Mutations in a minibinder against 3-isopropylmalate dehydratase

The target was the small subunit of 3-isopropylmalate dehydratase.

Target sequence: MAIAHVYQRDNVNTDEIIPARYLNTDNVEELASHCMEDLDPDFMKKAKAGDVVVCGEDFGCGSSREHAVWAIQGAKLSAVIANSFARIFYRNCIDCGFYPIELPDANKVINDGDDIDIDFKAGIIKSNTQDKEIEFKPLPDFALKIIEDGGLLDHIAKK

Starting binder sequence: HHLNVEAMTPEEIQEGLKEYRFDLGLAEGHYAQFYEGHLEVLSNASEEDREEFREKFRRFRRKFLHAKQILLDEIEQLEQ

Predicted complex (target, then binder):
Amino acid sequence: MAIAHVYQRDNVNTDEIIPARYLNTDNVEELASHCMEDLDPDFMKKAKAGDVVVCGEDFGCGSSREHAVWAIQGAKLSAVIANSFARIFYRNCIDCGFYPIELPDANKVINDGDDIDIDFKAGIIKSNTQDKEIEFKPLPDFALKIIEDGGLLDHIAKK
Amino acid sequence: HHLNVEAMTPEEIQEGLKEYRFDLGLAEGHYAQFYEGHLEVLSNASEEDREEFREKFRRFRRKFLHAKQILLDEIEQLEQ
């Protein structure tokens, strides 16, 4: 069970996801406490483990900073859903073991506060709130395996 | 993590090489992205915080070098 936190924003950049002023620690929980702060200062007050963020085009644009993914992971989000992702952020997600869902019209077909269930392998988002299923293209099996192993380097070390 | 190369068919050897070389390319790309992100964070960080970021990068680099060595060793075995 996940609640969707939907933003009608394109180009949510890495500074909006984790402001550079907080990059003074490697403590994931401290980074997470400021997750999304410059997009929505109330986000961490309402988000619960397993929830998702839903945005529009080019999520994660700006710098190549992996700390944005670390903040999201520390917040215990199960995925980020977006119409599209900045290429570097998308790659950083997979490399760090976090699932980026590309979904056309994501922030139009999922409503803020929707209760959803995600089948990552089948590529299905079941909206319990809207009583419908939304299909997305799942990651290829190799990327899914990287995420299941906790990231690229851990995946390689387990071979 | 050592393969029994003597028990592998030629097709299995070629598929293994393809997989390991692909993984090596992915790992080197990840290192490059992490390094670029590290440099950007250092340019924004206070001097008192920079050593913490450098220590985190050193841990990442050790992990990367370990993974790279695993892949290079497996590639070497299959190429012989």

All structures and binding outcomes here were computed, and none was measured by experiment.

1. The binder mutant L26S was predicted to bind worse than the starting design. In the binder's first helix, L26 had rested against target L152 and made a backbone hydrogen bond to target R91. The mutant could not be placed reliably, but a small polar serine probably gave up useful hydrophobic contact.

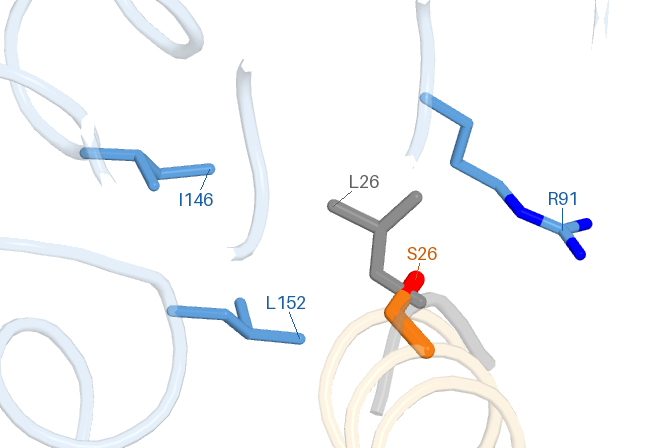
L26S beside target R91, I146 and L152, with the old side chain gray, the new one orange and target residues blue. These views use one predicted model apiece and draw its polar contacts as dashes; the text follows the consensus of the predictions, so the two can differ.

2. D23K+L26I brought a large predicted loss against the start. D23, also in the first helix, had formed a salt bridge with target K159. No dependable bound model emerged. Lysine may have repelled K159, and the β-branched isoleucine may have fitted poorly against target L152, but the two effects could not be separated.

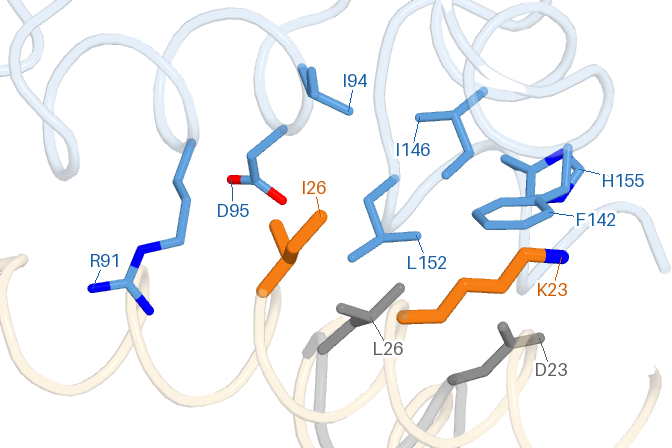
D23K+L26I with target residues including R91, F142, L152 and H155.

3. With D23Y alone, predicted binding was worse than for the start. Tyrosine lacked the charge for the salt bridge to target K159, and the complex was too uncertain to show what the ring did instead.

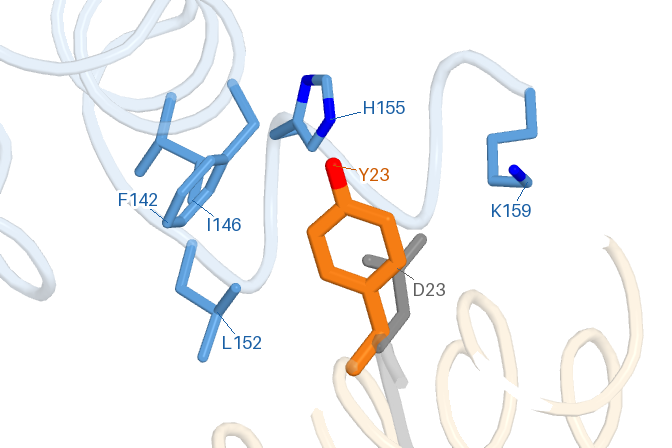
D23Y near target F142, I146, L152, H155 and K159.

4. I70T was predicted to bind far worse, leaving the start as the best design so far. I70, in the binder's second helix, had only grazed target I156 and A157, and the mutant had no reliable placement. Such light contacts did not explain the loss, although threonine's polarity and weaker helix preference may have contributed.

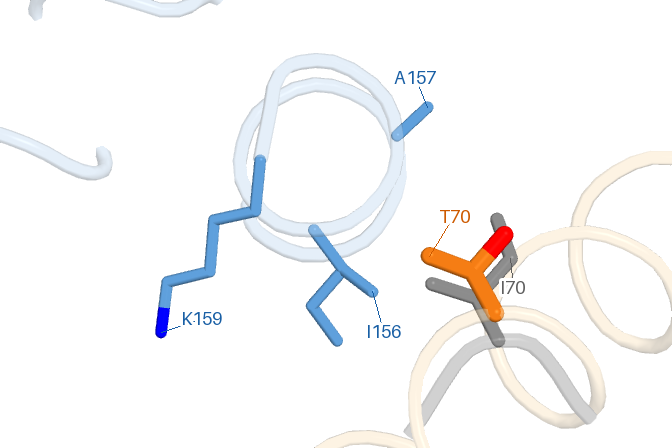
I70T beside target I156, A157 and K159.

5. L26W+K56R left predicted binding about level with the start. W26 kept leucine's contacts, spread its ring against target R91 and F142, and hydrogen-bonded to target D95. In the second helix, R56 stayed against target D26 but traded a hydrogen bond to that residue's backbone for one to target H67, also reaching target W70. Binder Q33 gained a hydrogen bond to target N92. The added contacts brought no net benefit, and neither mutation was kept.

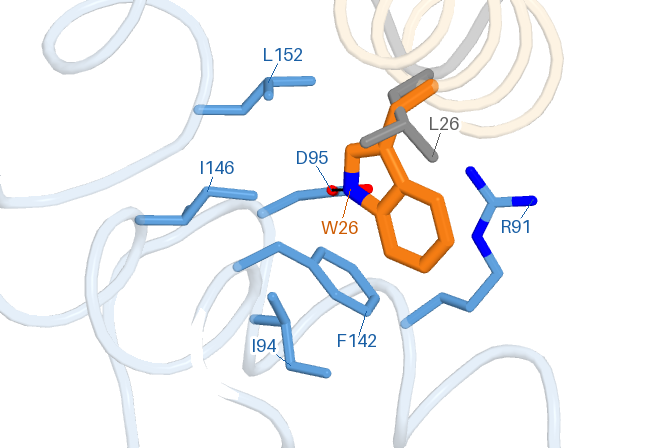
L26W among target R91, D95, F142 and L152.

6. D23Y+Q33N gave a large predicted gain and became the best design so far. In place of the salt bridge, Y23 lay against target L152, H155 and K159 and hydrogen-bonded to H155. In the first helix, Q33 had only brushed target S64, I88 and N92, whereas the shorter N33 hydrogen-bonded to N92. Since D23Y alone had been a predicted loss, Q33N made the difference in this background, perhaps by steadying an arrangement that suited the ring. It was never tried without D23Y.

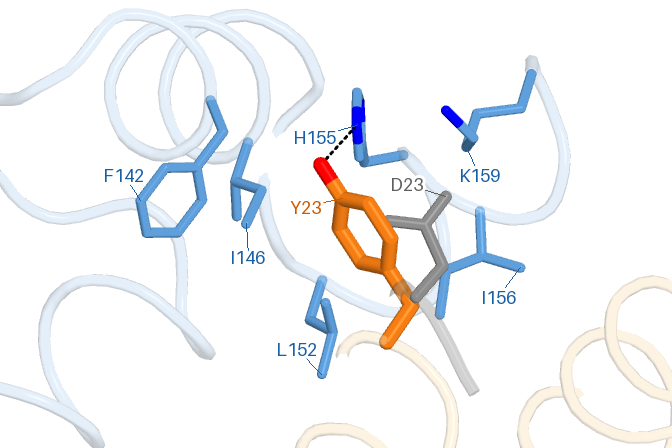
D23Y with target residues including L152, H155, I156 and K159.

7. Added to mutant 6, F34R was predicted to bind far better and was carried forward. F34, in the first helix, had lain against target E66 and W70. Arginine preserved both contacts and added a salt bridge to E66. Its long side chain probably suited this patch by covering the tryptophan while complementing the nearby negative charge.

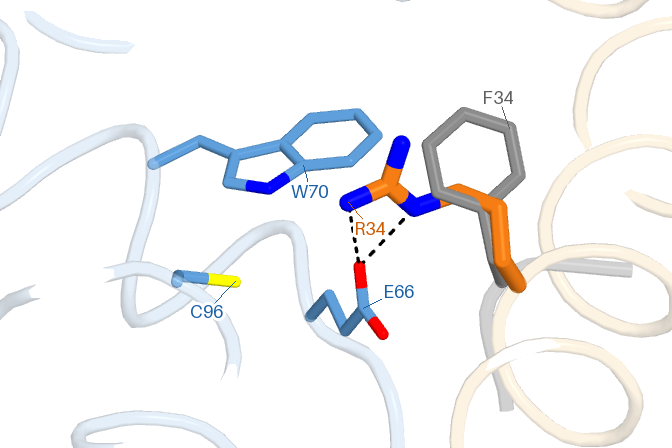
F34R beside target E66, W70 and C96.

8. A27I produced a predicted loss relative to mutant 7. The first-helix alanine had just skimmed target L152, L153 and I156, while isoleucine pressed against both leucines. Binder H30 gained a hydrogen bond to target D95, but binder F64 lost contact with target L153. The added bulk may have displaced packing that was already favorable.

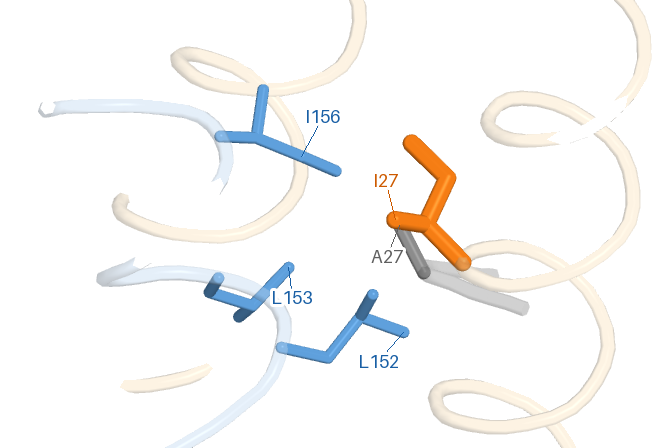
A27I near target L152, L153 and I156.

9. N33E was predicted to bind about as well as mutant 7 and was not kept. In that design, N33 had hydrogen-bonded to target N92 and to the backbone and side chain of target S64. Glutamate retained a bond to S64 and lay against target E66, while binder K56 gained a salt bridge to target D26. These contacts may have offset those lost.

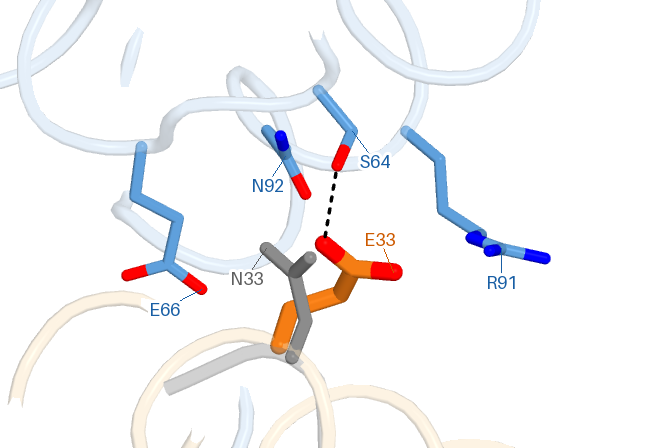
N33E among target S64, E66, R91 and N92.

10. For N33M+R34W, the outcome was a large predicted loss against mutant 7. Methionine made only glancing contact where asparagine had hydrogen-bonded to target S64 and N92. Tryptophan still covered target E66 and W70 but could not form the salt bridge. Either loss of polar contact may have mattered, and a new salt bridge from binder K56 to target D26 did not compensate.

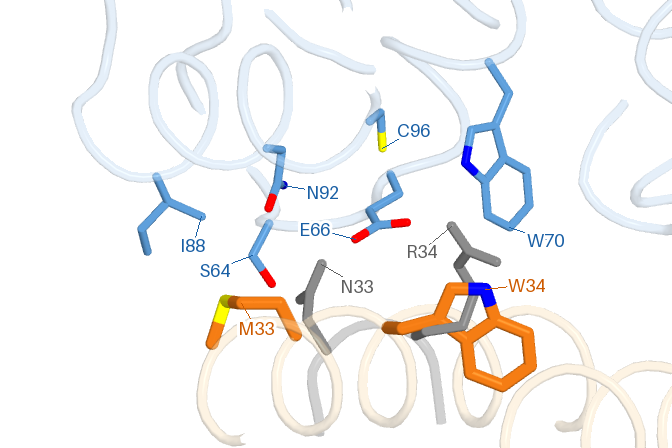
N33M+R34W with target residues including S64, E66, W70 and N92.

11. G25P+L71F was predicted to bind far worse than mutant 7. Neither residue at binder position 25 touched the target consistently, and F71, in the second helix, met target I156 as leucine had. Binder K56 again paired with target D26, but binder Y23 and L26 lost contact with target I156 and L152, respectively. Proline may have distorted the first helix, though its effect was not isolated.

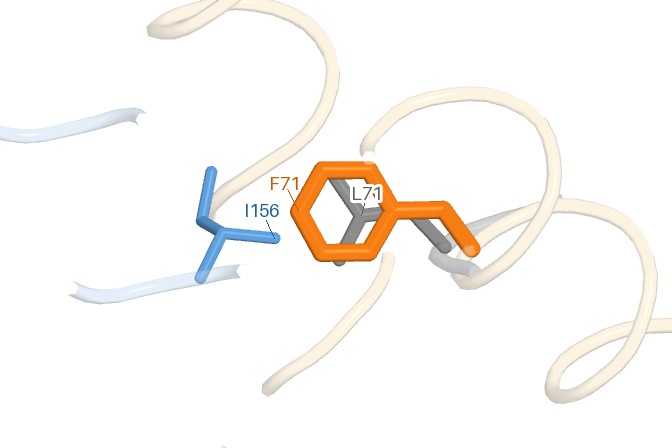
L71F beside target I156.

12. F22L+L71F led to a large predicted loss against mutant 7. In the first helix, F22 had leaned on target F142, a contact the smaller leucine did not sustain. F71 remained against target I156, while binder E40 and F64 lost their packing with target R65 and L153, respectively. Losing the aromatic pairing was a plausible cause, but L71F, shared with mutant 11, could also have been responsible.

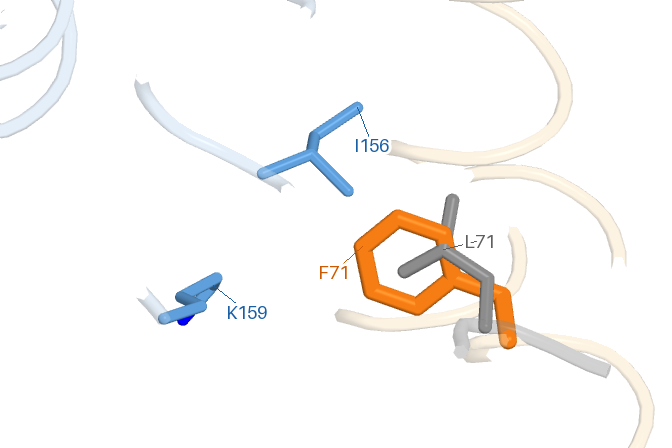
L71F near target I156 and K159.

13. N33P was predicted to bind far worse than mutant 7. Hydrogen bonds to target S64 and N92 gave way to faint contact, although binder K56 gained its salt bridge to target D26. Proline had no polar side chain to offer and probably strained the helix too.

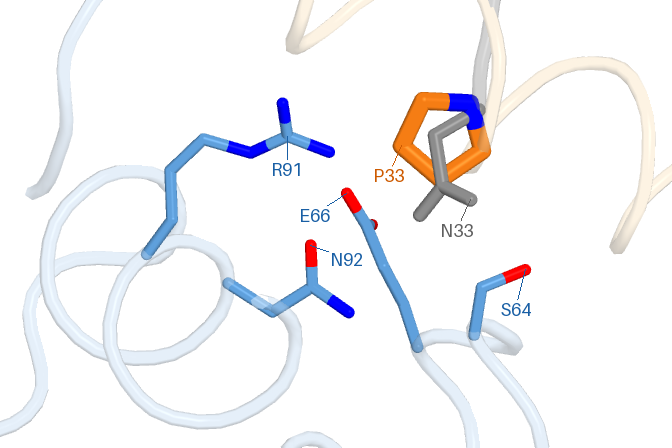
N33P beside target S64, E66, R91 and N92.

14. With H30Y+R34Y, predicted binding was worse than for mutant 7. In the first helix, Y30 kept histidine's contacts with target D95, L152 and L153, and Y34 still met target W70. Both tyrosines touched target E66, but the hydrogen bond and salt bridge to it were gone, suggesting that packing alone served this carboxylate less well.

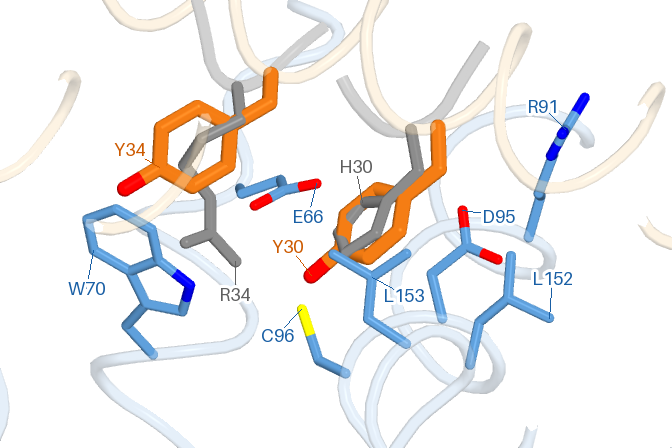
H30Y+R34Y with target residues including E66, W70, D95, L152 and L153.

15. F53I+E74L yielded a predicted gain over mutant 7 and became the best design so far. Both positions lay in the second helix. F53 had contacted target loop residues T25 and D26, and isoleucine kept only D26. E74 had lacked a stable target partner, while leucine lightly touched target K159. Binder Y20 also settled against K159, and binder E40 lost its packing with target R65. These shifts did not clearly explain the gain, and neither mutation could be credited alone.

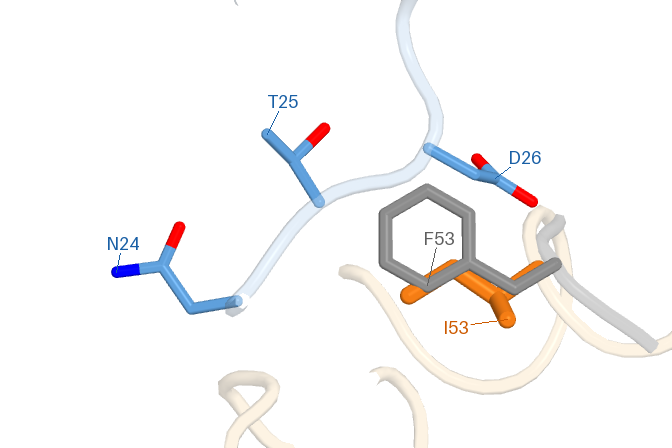
F53I near target N24, T25 and D26.

16. Y20D+L26E was predicted to bind far worse than mutant 15. Y20, in the first helix, had lain against target K159, and L26 had engaged target R91 and L152. Neither acidic replacement held a lasting contact. Binder F22, Y23 and H30 also parted from target F142, K159 and L152, respectively. The cost of burying charge near a hydrophobic patch may have loosened this stretch of helix.

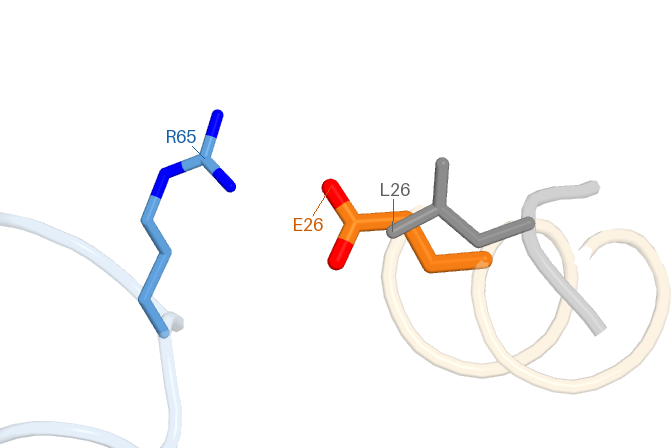
L26E with target R65, the old binder superimposed on the new pose.

The best design overall was mutant 15, which carried D23Y+Q33N+F34R+F53I+E74L. It had a confidently modelled interface and was predicted to bind far better than the start.

Final binder sequence: HHLNVEAMTPEEIQEGLKEYRFYLGLAEGHYANRYEGHLEVLSNASEEDREEIREKFRRFRRKFLHAKQILLDLIEQLEQ

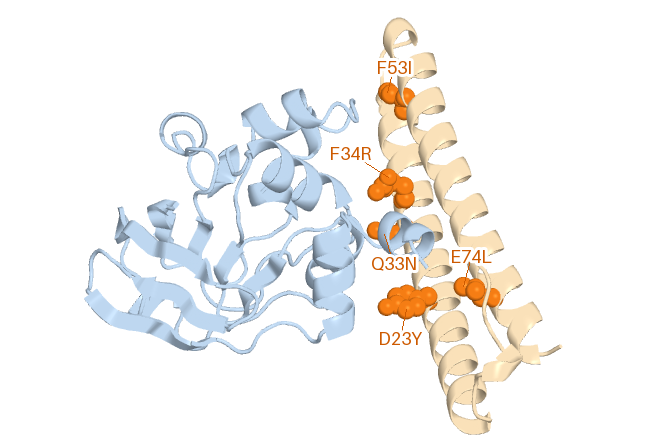
The whole final complex, with the target pale blue, the binder pale orange and side chains that differ from the start as orange spheres.

The predictions favored a binder that covered the target's hydrophobic helical surface at F142, L152, L153 and I156. Binder F22, Y23 and L26 did this from the first helix, and F60, F64, A67 and L71 from the second, with I70 against target A157. Position 26 suited a large hydrophobic residue, with tryptophan tolerated alongside K56R, whereas position 27 did better with alanine than isoleucine. Y23 was favored only once Q33 had been replaced, and I53 and L74 were favored as a pair.

Around target S64, E66 and N92, the predictions favored polar partners: histidine at binder position 30, a hydrogen-bonding asparagine or glutamate at 33 and, most clearly, a positively charged arginine at 34. They argued against serine at 26, proline at 33 and threonine at 70. On evidence from paired mutations only, they also disfavored acids at 20 and 26, leucine at 22, lysine at 23, proline at 25 and phenylalanine at 71, as well as trading the polar contacts at 30, 33 and 34 for packing alone.